# Substitutions in a minibinder against Bacteroidales DNA polymerase subunit beta

The target is DNA polymerase subunit beta from Bacteroidales.

Target sequence: MKNRSEILDILRTYKPVAMRKYGITSLCLFGSTARGEQHDGSDVDVCYTGDAMSLLTLDSFQSELESLFGCNVDLVRMRPNMNEVLRQQITRDAIYA

Starting binder: QNEYMKYIKIAMQLIGIDEDEDYEYLEKSLKKYKSLDEILSKTKTKKNYEKVKKIFEEVEKLQ

Folding the sequences together gives this model.
Amino acid sequence: MKNRSEILDILRTYKPVAMRKYGITSLCLFGSTARGEQHDGSDVDVCYTGDAMSLLTLDSFQSELESLFGCNVDLVRMRPNMNEVLRQQITRDAIYA
Amino acid sequence: QNEYMKYIKIAMQLIGIDEDEDYEYLEKSLKKYKSLDEILSKTKTKKNYEKVKKIFEEVEKLQ
């Protein structure tokens, strides 16, 4: 299982590609990976900022991240009308690419 | 299209997906693609495929 530092390095290297291909403006880790608490089988929680994508575009983005990390990814779009508990978790944990 | 999105939101609630959950990707997909079959046939991740399929199946029950 890749550790936090390795995942962050991958995400930072990938960010320019994601910005160009998917139009995102920010990427961060949050959740257990960002807190250094991940274990085998954990999903990696990734948050991005940008406009809504179609499902197939979003699916491609998620698939690329999963391929790069070698594990499942929970992909969340930061937006003004999201669940407040989730927003607070992301804000607390965020490590930006 | 607006009426169909109302059914999608109700379907999401019925299967336990939070009302605050991001649904804009579905709205955008319905404007871009011609059918559910096209959308599902091209979806690569199991997580997205299963979620979207379940939502649309529930919509069919509501109509």

All structures and outcomes here reflect how a computer model sees the interface, and none comes from an experiment.

## Round 1

Q: What does I39S, in the binder's helix 3, do to the starting design?

A: It is predicted to be severely damaging. I39 rests against target L55, but with serine the model cannot place the binder reliably. A small polar side chain probably cannot fill this hydrophobic space.

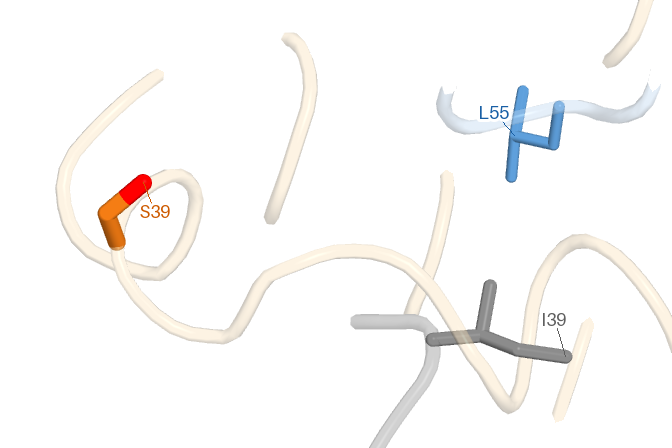
I39S near target L55, with the old side chain gray, the new one orange and target residues blue. Here and below, any dashes link polar atoms that lie close in one sampled model; the text counts only contacts that most of the models share.

## Round 2

Q: How does K47E, in binder helix 4, fare?

A: It is predicted to impair binding greatly. K47 forms salt bridges with target D43 and D74, whereas the variant yields no convincing complex. Losing lysine's fit to this acidic pair is the likely cause, perhaps compounded by charge repulsion.

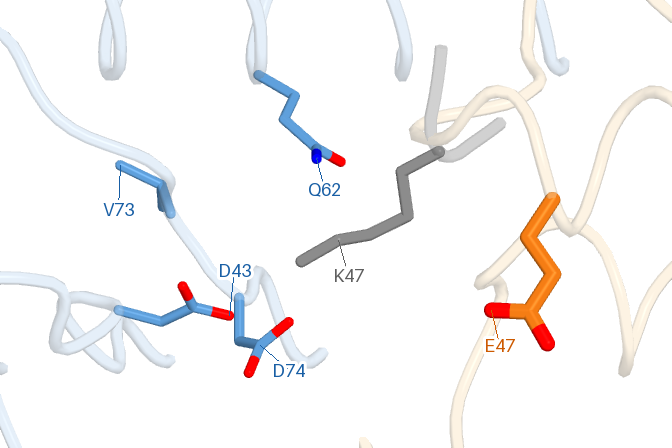
K47E with target D43, Q62, V73 and D74.

## Round 3

Q: What about K47R at the same position?

A: This too is predicted to be highly damaging. Arginine keeps the positive charge that pairs with target D43 and D74, yet the binder's placement becomes uncertain. Charge alone seems insufficient, and the broad guanidinium group may not fit where lysine's amine does.

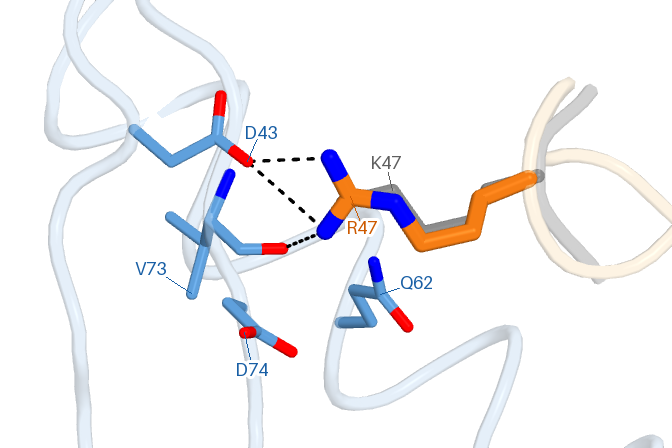
K47R beside target D43, Q62, V73 and D74.

## Round 4

Q: What follows from Y33E, in the loop after binder helix 2?

A: Predicted binding is sharply impaired. Y33 lies against target L56, and no dependable arrangement emerges with glutamate. A carboxylate is presumably a poor replacement for an aromatic ring beside leucine.

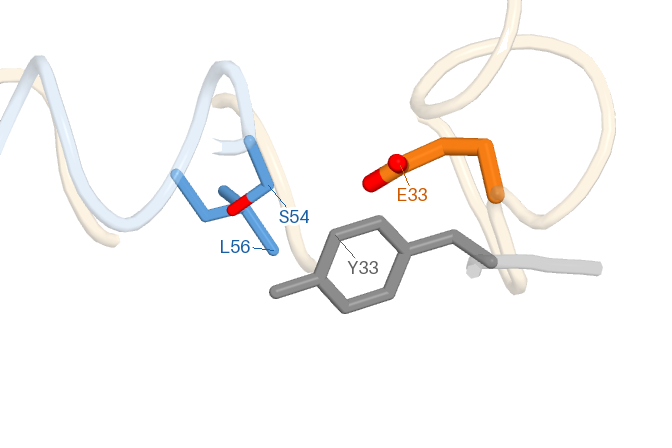
Y33E with target S54 and L56.

## Round 5

Q: How does D22L, in binder helix 2, compare with the baseline?

A: It is predicted to be very damaging. D22 makes a salt bridge to target R77 and touches R79, while the leucine variant has no reliable docking. Removing a negative charge beside two arginines may be responsible.

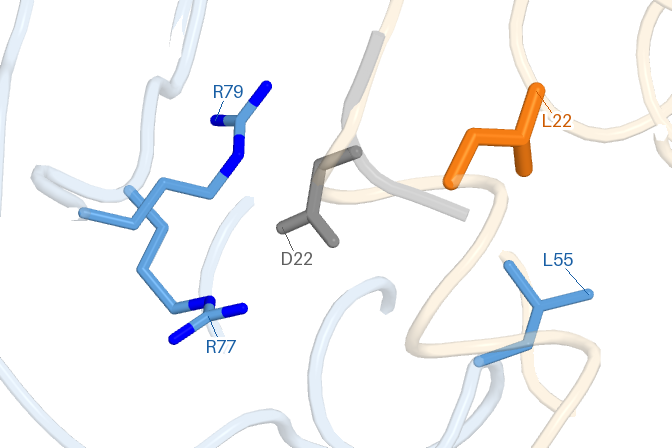
D22L with target L55, R77 and R79.

## Round 6

Q: What is the effect of K42V, in binder helix 3?

A: The substitution is predicted to impair binding severely. K42 leans on target L56, probably through its long hydrocarbon stem. With valine the modelled complex is uncertain, perhaps because this side chain, though hydrophobic, is too short.

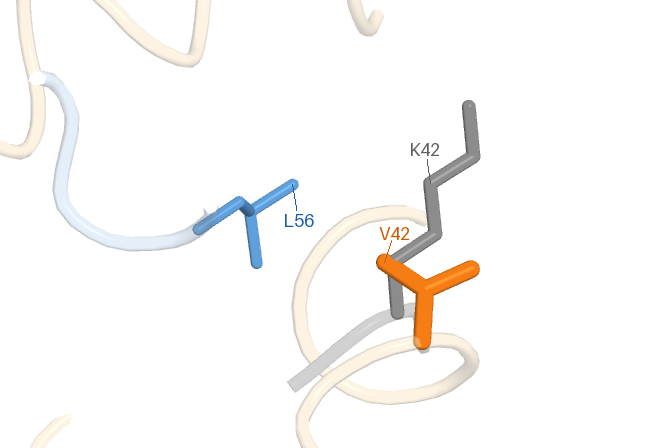
K42V beside target L56.

## Round 7

Q: Back in binder helix 4, what does K47N do?

A: It is predicted to be strongly damaging, leaving no trustworthy placement. Asparagine is short and neutral, and cannot reproduce the salt bridges to target D43 and D74. Together, the three replacements suggest that both lysine's charge and its shape matter.

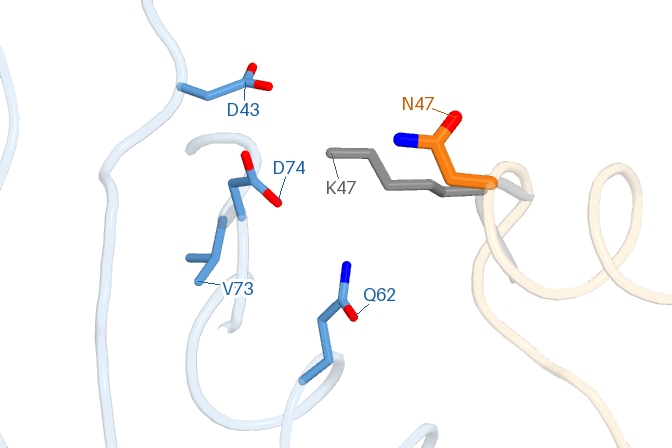
K47N with target D43, Q62, V73 and D74.

## Round 8

Q: How does the binder respond to K42P, in helix 3?

A: Binding is predicted to be greatly impaired, and the model settles on no clear complex. Like valine, proline may lack lysine's reach toward target L56, and it could also distort the helix.

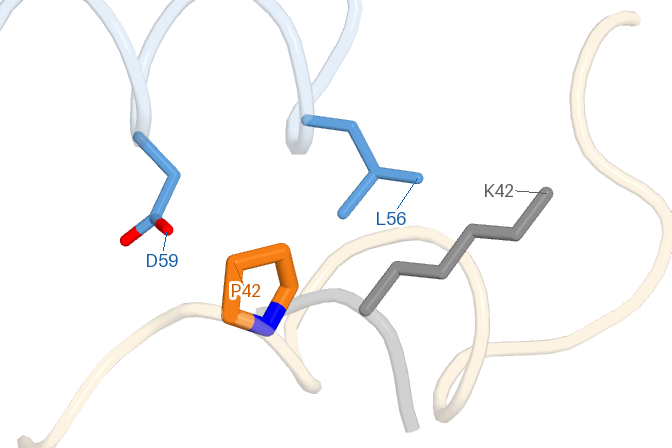
K42P with target L56 and D59.

## Round 9

Q: What comes of D20E, at the start of binder helix 2?

A: It is predicted to improve binding, and becomes the baseline. D20 hydrogen-bonds through its backbone to target R79 and touches N83. E20 has no persistent target partner, and binder K28 also loses contact with target M53. These contacts do not explain the gain, although glutamate's greater helix-forming tendency might contribute.

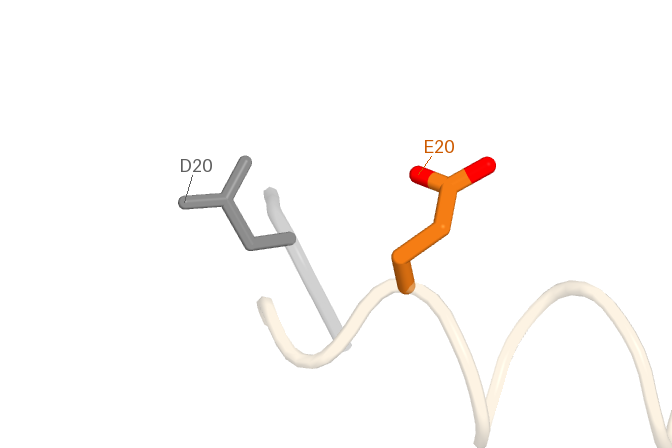
D20E, with no target residue near enough to be drawn.

## Round 10

Q: With D20E in place, what does I39V do in binder helix 3?

A: It is predicted to be tolerated, with essentially no change, so the baseline keeps isoleucine. I39 now sits against target L56, and valine does the same. Both are hydrophobic and branched at the beta carbon, which may preserve the fit.

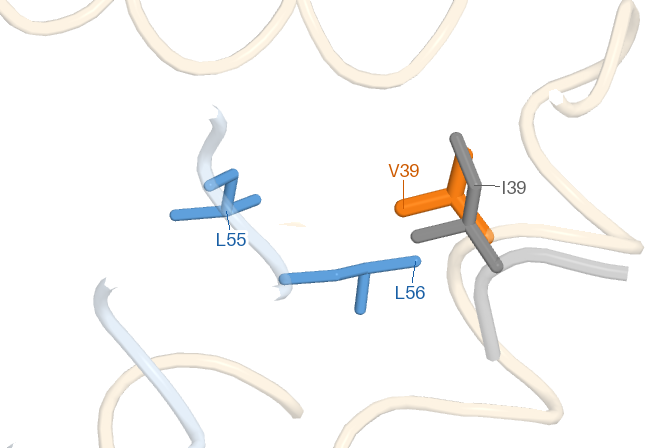
I39V with target L55 and L56.

## Round 11

Q: What happens with T45L, in the loop before binder helix 4?

A: It is predicted to be severely damaging. T45 hydrogen-bonds to target D59 through both backbone and side chain, and nestles against D59, Q62 and S63. Leucine gives no credible complex, plausibly because it is bulkier and lacks the hydroxyl.

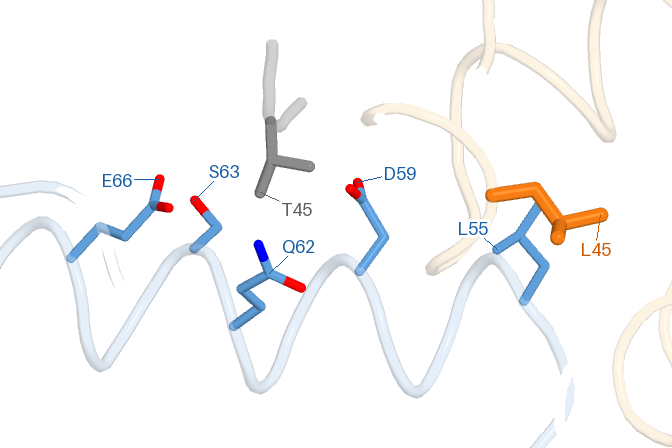
T45L with target D59, Q62, S63 and neighbors.

## Round 12

Q: How does I39L, in binder helix 3, fare?

A: It is predicted to impair binding greatly. Where isoleucine meets target L56, its isomer leaves the binder without a dependable position. Given the valine result, the location of the branch appears to matter more than size.

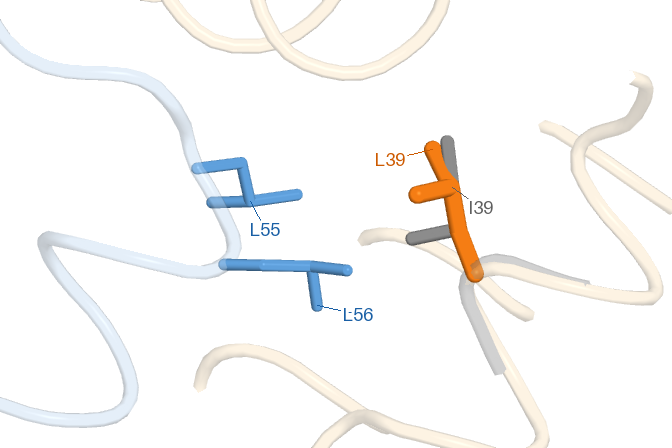
I39L beside target L55 and L56.

## Round 13

Q: What is the effect of Y25A, in binder helix 2?

A: It is predicted to be highly advantageous, and joins D20E in the baseline. Y25 touches target L55 and L58 and shares a backbone-to-backbone hydrogen bond with L55. Alanine gives up only the L58 contact. Relative to the previous baseline, binder K47 gains a salt bridge to target D43, and binder V52 gains contact with L55. Removing the ring may let the binder seat better.

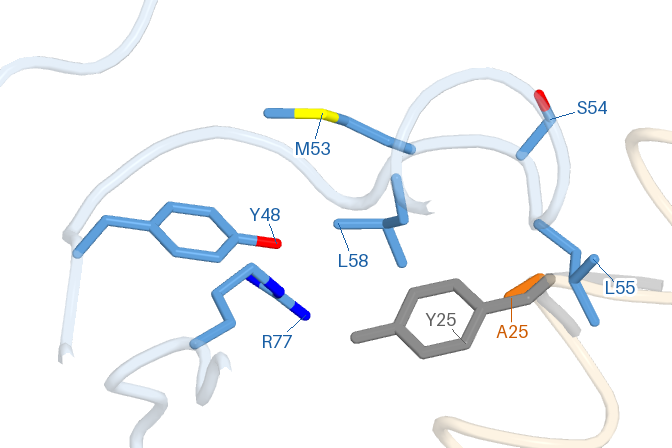
Y25A with target L55, L58 and surrounding residues.

## Round 14

Q: What does T45N do in the loop before binder helix 4?

A: Predicted binding is heavily impaired. Asparagine keeps the backbone hydrogen bond to target D59 and adds a bond to E66, but loses threonine's side-chain bond to D59 and its packing against D59, Q62 and S63. Binder K44 also parts from target S63. As with leucine, threonine's compact fit seems hard to replace.

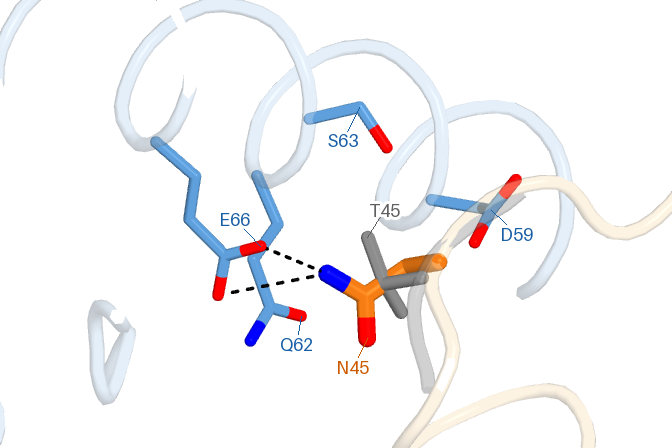
T45N with target D59, Q62, S63 and E66.

## Round 15

Q: How does I39M, in binder helix 3, compare with the baseline?

A: It is predicted to be very damaging. Methionine keeps isoleucine's contact with target L56 and also reaches L55. Binder N48 gains packing against target D59, but binder V52 loses L55. The unbranched chain may disturb packing that beta-branched residues support, despite the added contacts.

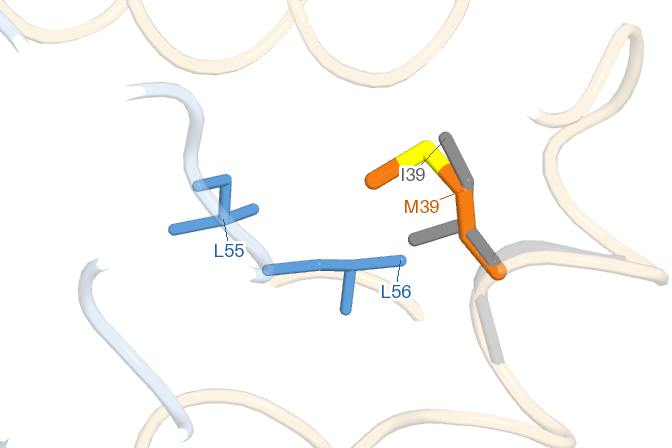
I39M with target L55 and L56.

## Round 16

Q: What follows from E24W, in binder helix 2?

A: It is predicted to be tolerated, with little difference, and is not carried forward. E24 has no lasting target contact in the baseline. Tryptophan reaches target A52, while binder K28 loses A52 and binder V52 loses target L55, so the changes may cancel.

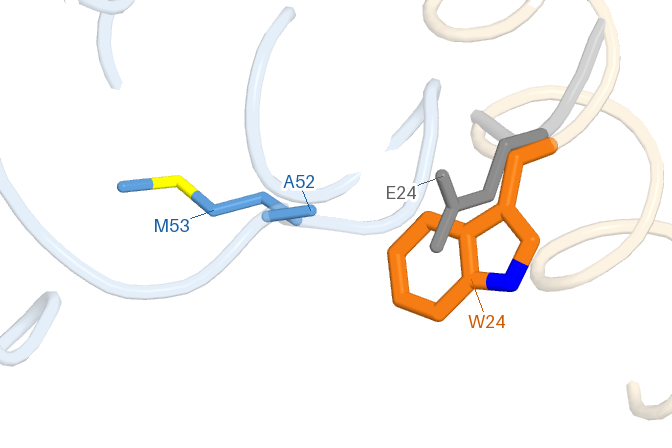
E24W beside target A52 and M53.

## Round 17

Q: What does S29F, also in binder helix 2, do?

A: It is predicted to impair binding severely. S29 hydrogen-bonds to the backbone of target L55 and L56, and with phenylalanine no reliable complex appears. The ring cannot make these bonds and is probably too large for so close an approach.

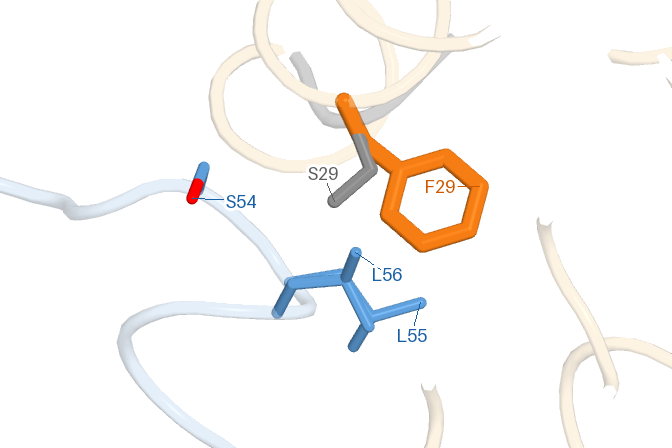
S29F with target S54, L55 and L56.

## What this target wants from a binder

The best design is D20E/Y25A, which has a confidently modelled interface and is predicted to bind far better than the starting binder.

Final sequence: QNEYMKYIKIAMQLIGIDEEEDYEALEKSLKKYKSLDEILSKTKTKKNYEKVKKIFEEVEKLQ

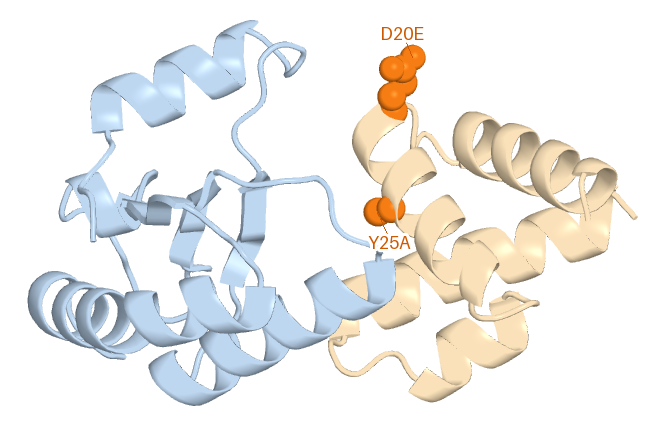
The whole final complex, with the target pale blue, the binder pale orange and the D20E/Y25A side chains as orange spheres.

The predictions favor a close fit around target L55 and L56. Binder A25, L26 and V52 cover L55, while Y33, I39 and K42 cover L56, and the small S29 bonds to the backbone of both. Position 25 does better with alanine than tyrosine, and position 39 appears to need a beta-branched hydrophobic residue, isoleucine or valine.

Around this patch, they favor specific polar partners: threonine at 45 for target D59, supported by binder N48 and the K44 backbone, and lysine at 47 for target D43 and D74. Acidic residues suit target R77 and R79, with binder E19 and E21 making the final salt bridges. Glutamate is preferred to aspartate at 20, even without a steady contact.

The predictions argue against bulk at 29, glutamate at 33, leucine at 22, valine or proline at 42, and every replacement tried at 45 and 47. Chemical similarity is no guarantee, since even K47R and I39L are predicted to be severely damaging.